Scientist: The target is the anti-sigma factor antagonist from Actinoplanes aureus: MPAGIGATAIATVTEDRSDVAVLHLRGELDADTAPQLQATLSQLLERPVPRIVVDLTALKFCDSVGLSALITSRQVILARGGWLRLAGANPFLAALLDTVGLSTYFPTFPSVAAALDA

The starting binder is a nanobody: QVQLQESGGGLVQPGGSLRLSCAASGRTKGIEFSSWFRQAPGKEREFVAVAFFGDDLEFYADSVQGRFTVSRDDAKNTVYLQMNSLKPEDTAVYYCAIIKRTEDGTYLQYWGQGTQVTVSA

Structure prediction before any mutation:
């Protein structure tokens, strides 16, 4: 019984204290699901100084459209003095980031807890 | 299964321009990204630029931002790197890489053999 419309919850948000959002991604991030991520990020980007941990532990796949959404959001976040940190990327996703030349662009951490304590 | 051929390198004076091409042939369906890297003698290969095929996003290394532009021609399976305002520090072998999604959902990386760019007076 996977949630049908609930599968559109590719992205869910929890708060860590009142000043950090943890964006939990799951399943596959691609052209079909990226608009949901973009909508969630747009809501988070309404914060004056966004501080976001992107939790990748349940994310199995990410294509170019999905990765693009994270990059463009990070650019906005940094311009406002915030930060965006990646947590829990599996070895396949980490290798993809390295292959495209972006492995040092994102601060990456082995877990959400590590990203929050940075 | 995919072959990449870079071309367009050469010798140019500081301030000059070059356009590199990276032509992909073979089984090119499923290309998701293309990247340019460069390697100067005695240095590690460094990132130059990446193009995202899904939404036309482009991202550049700080050292080339504003001077280099990526573009592509999907009908020809060719990616371009326009290099303007070249400096001696841009001297390197330039490599094109592409990342293709395979039939079984994994990703494979393909590299070209490189093209030399030399910027000197």
């Amino acid at each position: 019984m996977p949630a049908g419309i609930g599968a559109t919850a590719i992205a869910t948000v929890t708060e860590d204290r009142s000043d950090v959002a943890v964006l939990h991604l799951r399943g596959e991030l691609d052209a079909d699901t990226a608009p949901q991520l973009q909508a969630t990020l747009s809501q988070l980007l309404e914060r004056p100084v966004p501080r976001i941990v992107v939790d990748l532990t349940a994310l199995k796949f990410c294509d170019s459209v999905g990765l693009s959404a994270l990059i463009t959001s990070r650019q906005v976040i940094l311009a406002r003095g915030g930060w965006l940190r990646l947590a829990g990327a599996n070895p396949f996703l980490a290798a993809l980031l390295d292959t495209v030349g972006l492995s040092t662009y994102f601060p990456t951490f082995p877990s959400v807890a590590a990203a929050l304590d940075a | 299964q995919v072959q990449l051929q870079e071309s367009g390198g050469g010798l140019v004076q500081p301030g000059g321009s070059l356009r590199l091409s990276c032509a992909a042939s073979g089984r090119t369906k499923g290309i998701e990204f293309s990247s340019w890297f460069r390697q100067a003698p005695g240095k590690e290969r460094e990132f130059v630029a990446v193009a995202f095929f899904g939404d036309d996003l482009e991202f550049y290394a700080d050292s080339v931002q504003g001077r280099f532009t990526v573009s592509r021609d999907d009908a020809k399976n060719t990616v371009y790197l326009q290099m303007n305002s070249l400096k001696p520090e841009d001297t390197a072998v330039y490599y094109c890489a592409i990342i293709k999604r395979t039939e079984d959902g994994t990703y494979l990386q393909y590299w070209g053999q490189g093209t030399q760019v030399t910027v000197s007076a």

Where do they meet?

Colleague: On the target's helices around S64–I71 and F92–Y105, and nearby loops carrying F61 and the acidic E28, D30 and D63. Numbering is sequential along each chain, with no antibody scheme. All structures and binding outcomes here are computed, not measured.

Scientist: The binder's S35, in CDR1, hydrogen-bonds to the backbone of target V100. Any binding benefit from S35A?

Colleague: None; it's a large predicted liability. No reliable pose emerges, perhaps because alanine lacks the hydroxyl for that bond.

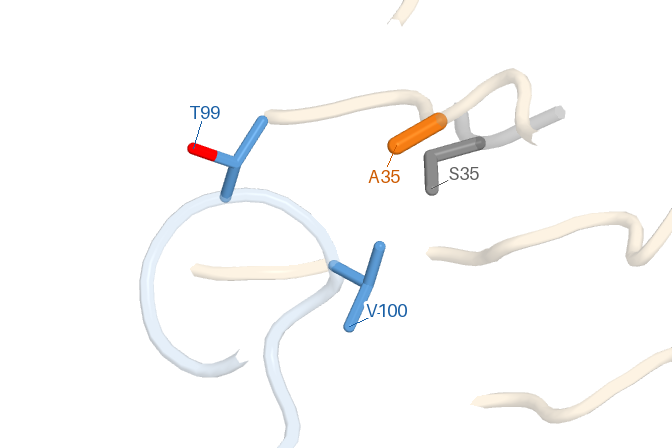
S35A beside target T99 and V100, with the old side chain gray, the new one orange and target residues blue. Only one of the repeated predictions is pictured each time, with dashes for its possible hydrogen bonds; only those that persist from model to model count as bonds in the text.

Scientist: In CDR2, D55 hydrogen-bonds to target S68. What is the expected outcome of D55Y?

Colleague: Probably diminished binding, with the binder's placement uncertain. A bulky ring may not fit where a short polar group reaches the serine.

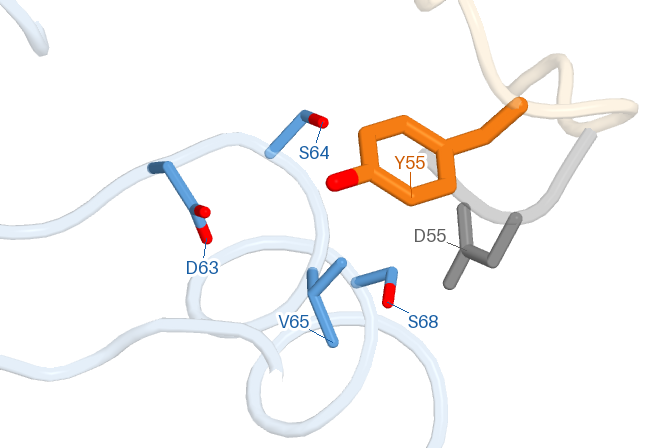
D55Y with target D63, S64, V65 and S68.

Scientist: D104, in CDR3, has no steady target contact. Is binding stronger or weaker with D104R?

Colleague: Stronger in the prediction, so this becomes the baseline, the design that edits build on. Arginine finds no steady partner either, so contacts don't explain the gain. Positive charge might suit the acidic site from a distance.

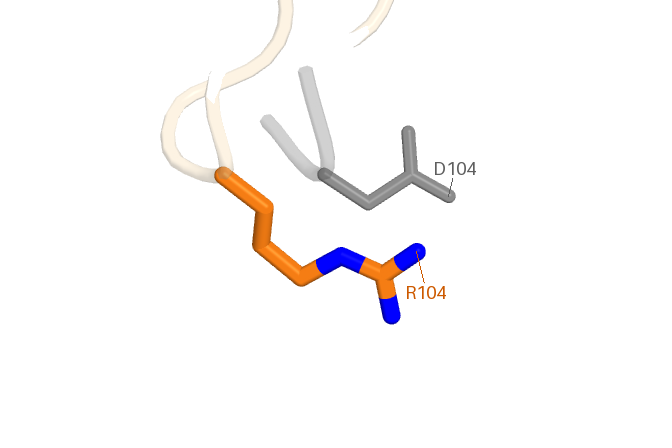
D104R, with no target residue close enough to draw.

Scientist: Binder S35 now bonds to the backbone of target T99, while CDR2's F59 rests against target I71, L102 and Y105. Should S35G with F59R go into affinity maturation?

Colleague: No; the pair is predicted to undermine binding. Glycine makes no lasting contact. Arginine keeps target L102 and Y105 and bonds to G101's backbone, but leaves I71. Either edit could be responsible.

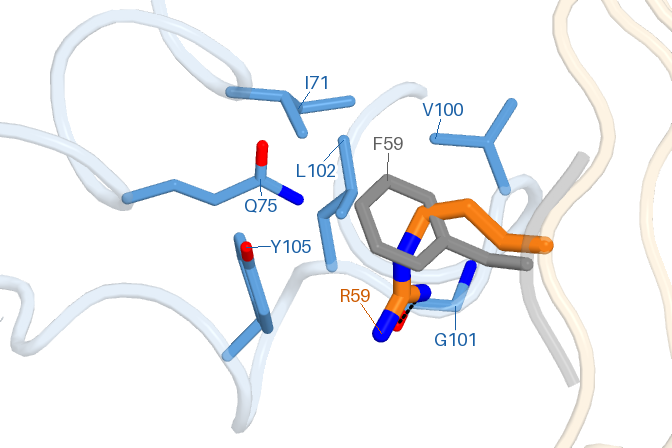
F59R among target I71, G101, L102 and Y105.

Scientist: CDR3's Y107 touches target F61 and L96 and hydrogen-bonds to C62's backbone. Any benefit from Y107F?

Colleague: No predicted benefit or harm, so the baseline stays. Phenylalanine loses the bond but adds target F92 to its packing, and binder R101 gains a salt bridge to target D63. These changes may cancel out.

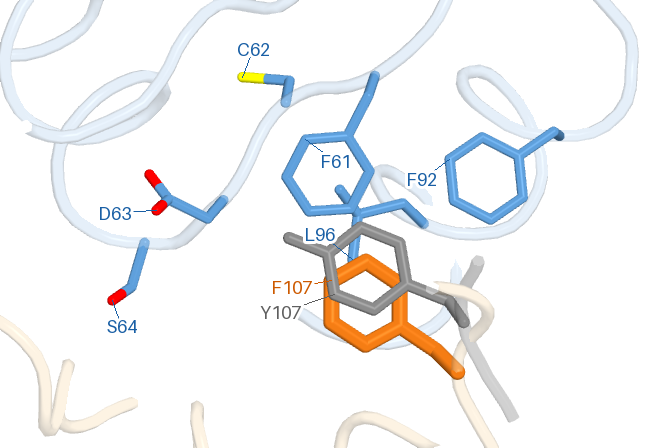
Y107F with target F61, C62, F92 and L96.

Scientist: Back to binder S35 and its bond to target T99. What should we expect from S35N?

Colleague: Probably unchanged binding, and serine stays. Asparagine bonds to the backbone of target V100 instead. Alongside the alanine and glycine trials, this suggests that a hydrogen bond to this stretch matters more than the exact partner.

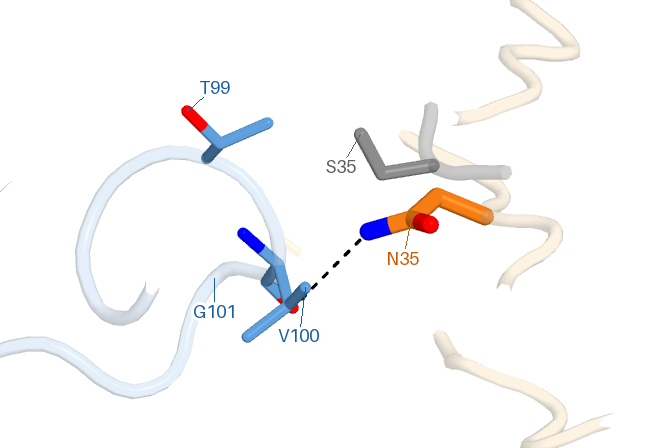
S35N beside target T99, V100 and G101.

Scientist: CDR1's F33 nestles among target D63, S64, L67, L96 and V100, and the backbone of CDR2's G54 bonds to target S64. Stronger or weaker with F33L plus G54T?

Colleague: Weaker, as modelled, with no dependable pose. Leucine may fill the space poorly, or threonine may crowd the loop; this trial can't separate them.

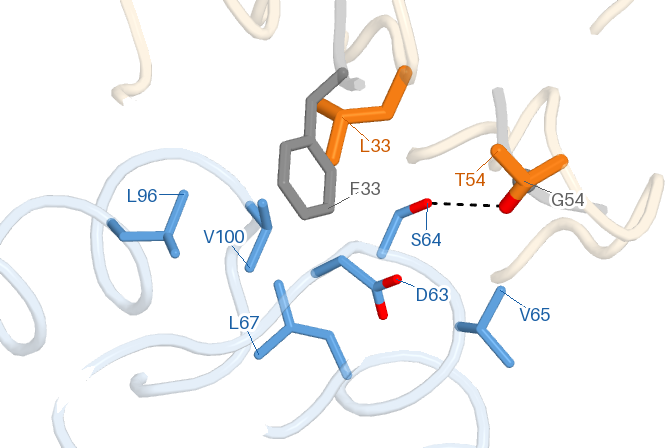
F33L and G54T with target S64, V65, L67, L96 and V100.

Scientist: V50, in CDR2, sits against target V100. Should V50I go forward?

Colleague: No; predicted binding falls sharply, and the complex becomes uncertain. Isoleucine adds only one carbon, so the fit here may already be tight.

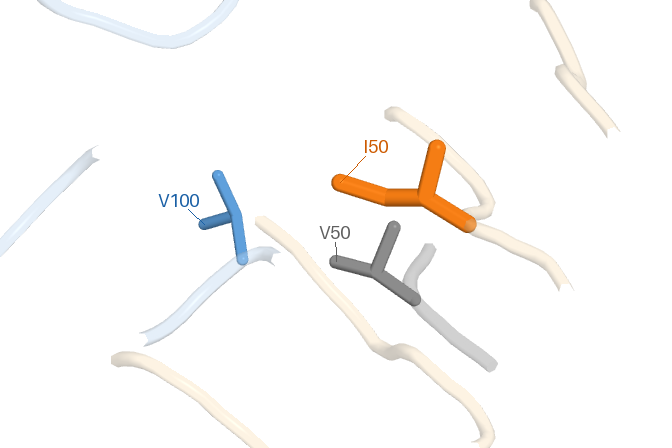
V50I beside target V100.

Scientist: Binder G54 has that backbone bond to target S64. Any benefit from G54D alone?

Colleague: None; it's a severe predicted liability, leaving no convincing pose. The close approach may need glycine's small size or flexibility, which would also fit the threonine trial.

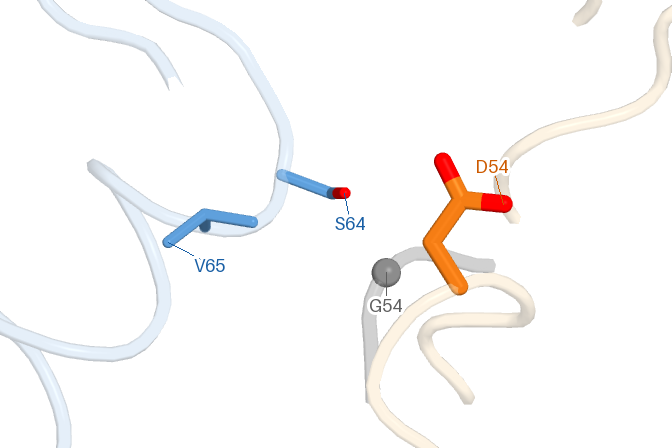
G54D beside target S64 and V65.

Scientist: CDR2's F52 lies across target S64, L67, S68 and I71. What is the expected outcome of F52D?

Colleague: Probably diminished binding, and the binder can't be placed reliably. A small charged group likely makes a poor cover for the helix's leucine and isoleucine.

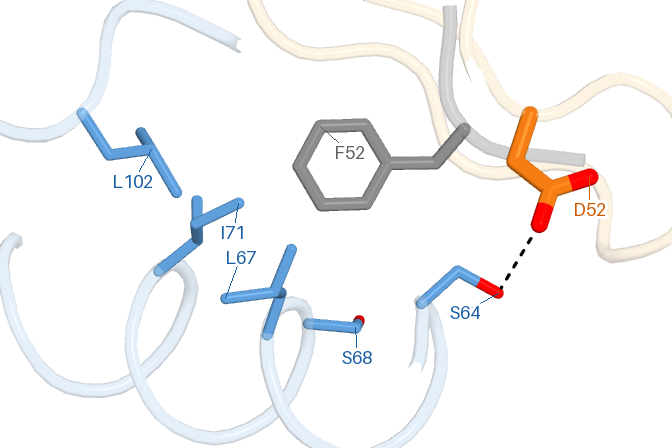
F52D with target S64, L67, S68 and I71.

Scientist: Binder F33 reaches from target D63 and S64 to L67, L96 and V100. Stronger or weaker with F33M?

Colleague: Predicted weaker. Methionine loses target D63 and L96. Binder G54 and Y107 also lose their hydrogen bonds, and F59 leaves target L102. The rigid ring may help seat the surrounding loops.

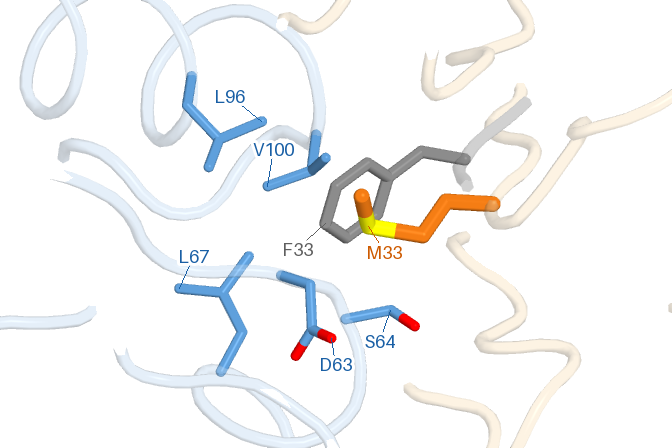
F33M among target D63, S64, L67, L96 and V100.

Scientist: CDR3's R101 forms a salt bridge with target E28 and leans on F61. Does R101I belong in affinity maturation?

Colleague: Yes; it's predicted to boost binding greatly, and joins D104R in the baseline. Isoleucine gives up the salt bridge and packs against target F61 and D63. In the framework, F47 gains target T104 and Y60's backbone bonds to target Y105, while binder L57 and F59 lose target S68 and L102, respectively. A compact hydrophobic side chain may let the binder settle better.

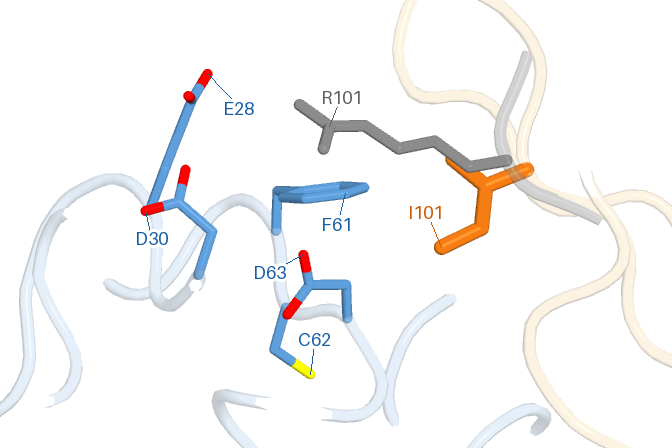
R101I with target E28, D30, F61 and D63.

Scientist: Binder F33 still touches target D63, S64, L67, L96 and V100. Any benefit from F33H?

Colleague: None; computed binding is far worse, with no trustworthy pose. Histidine is aromatic, but probably too polar or small for this largely greasy patch.

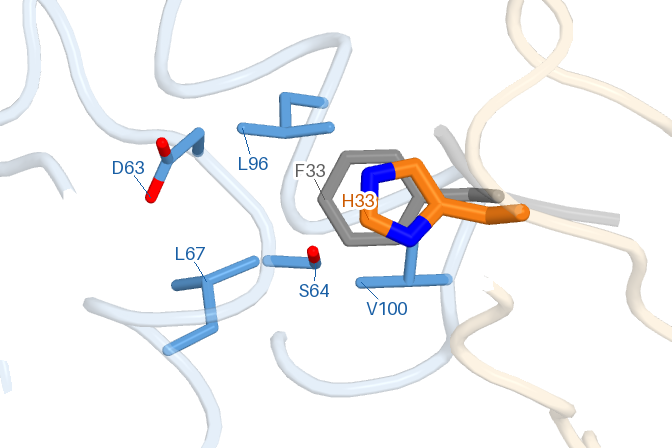
F33H among target D63, S64, L67, L96 and V100.

Scientist: Binder D55 bonds to target S68, and CDR3's G105 only grazes target F61. What is expected from D55N with G105R?

Colleague: Probably improved binding, and both enter the baseline. Asparagine keeps the bond and adds contact with target V65. Arginine lies against target E28 and F61 and forms salt bridges with E28 and D30. Both look useful, but neither can be credited alone.

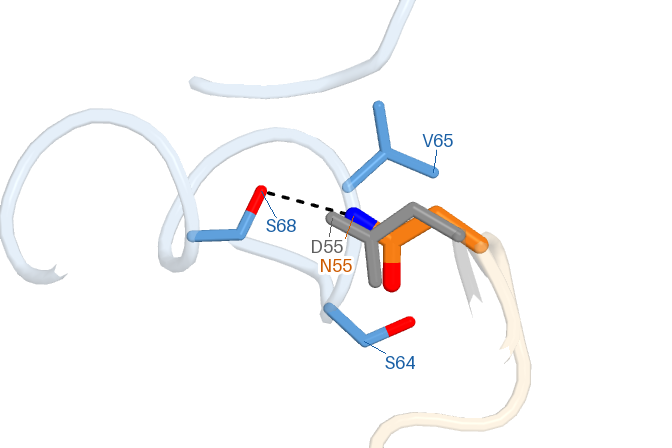
D55N beside target S64, V65 and S68.

Scientist: Binder V50 touches target V100, and R105 now holds those salt bridges. Stronger or weaker with V50Y plus R105L?

Colleague: Much weaker, by prediction. Tyrosine still touches target V100, while leucine keeps only F61. Binder L57 and F59 gain contacts, but F47, G54 and N55 lose some. Lost charge pairing, crowding by tyrosine, or both could explain it.

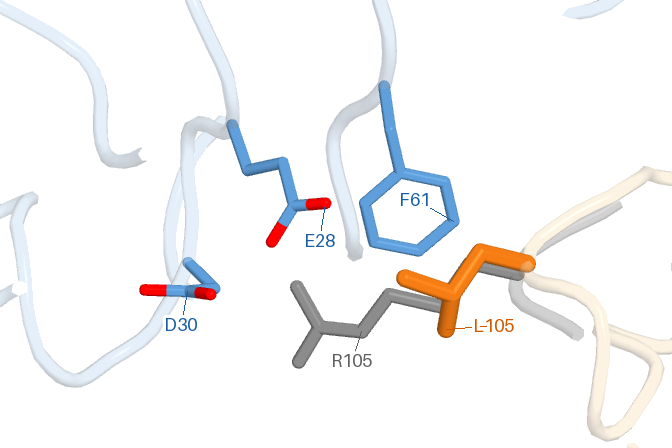
R105L with target E28, D30 and F61.

Scientist: Binder F33 covers the patch around target L67, and binder R105 engages target E28, D30 and F61. Should F33Y with R105T go forward?

Colleague: No; modelled binding drops steeply. Tyrosine keeps most of the packing and bonds to the backbone of target D63 and S64. Threonine retains only target F61, and binder Q109 loses its bond to target A95's backbone. Missing salt bridges are again a plausible cause, but tyrosine's effect isn't isolated.

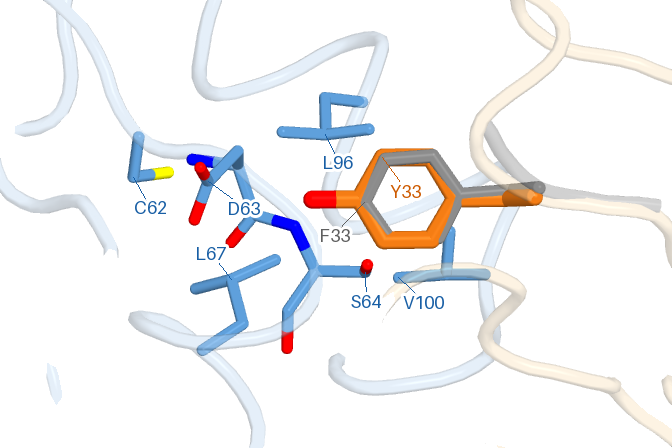
F33Y among target D63, S64, L67, L96 and V100.

Scientist: Which design is best overall?

Colleague: The one carrying D55N, R101I, D104R and G105R: QVQLQESGGGLVQPGGSLRLSCAASGRTKGIEFSSWFRQAPGKEREFVAVAFFGNDLEFYADSVQGRFTVSRDDAKNTVYLQMNSLKPEDTAVYYCAIIKITERRTYLQYWGQGTQVTVSA

It is predicted to bind far better than the start, with a confidently modelled interface.

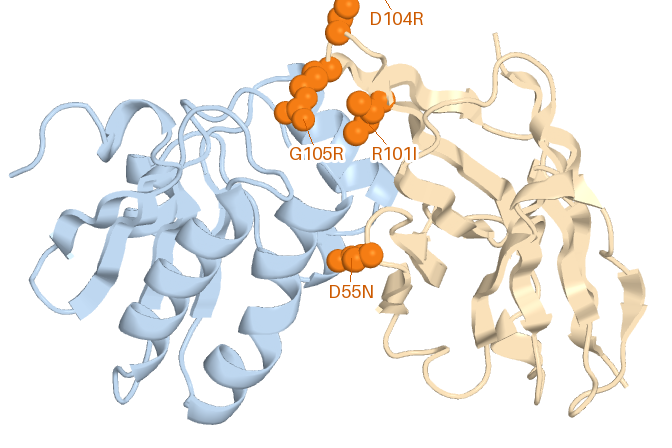
The final complex, with the target pale blue, the binder pale orange and side chains that differ from the start as orange spheres.

Scientist: So what does this target want from a binder?

Colleague: The predictions favor a hydrophobic center: binder F33 and F52 over target L67, I71, L96 and V100, with a small valine at binder position 50. Around it, they favor glycine at 54 and short hydrogen-bonding side chains, serine or asparagine at 35 and asparagine or aspartate at 55.

In CDR3, they favor isoleucine at 101 and tyrosine or phenylalanine at 107, both against target F61. Arginine is preferred at 104 despite lacking a steady contact. Arginine also appears to suit 105, facing target E28 and D30, though that evidence comes only from paired edits.

They argue against polar replacements for the central phenylalanines, methionine at 33, added bulk at 50, 54 or 55, and removing the hydrogen bond at 35.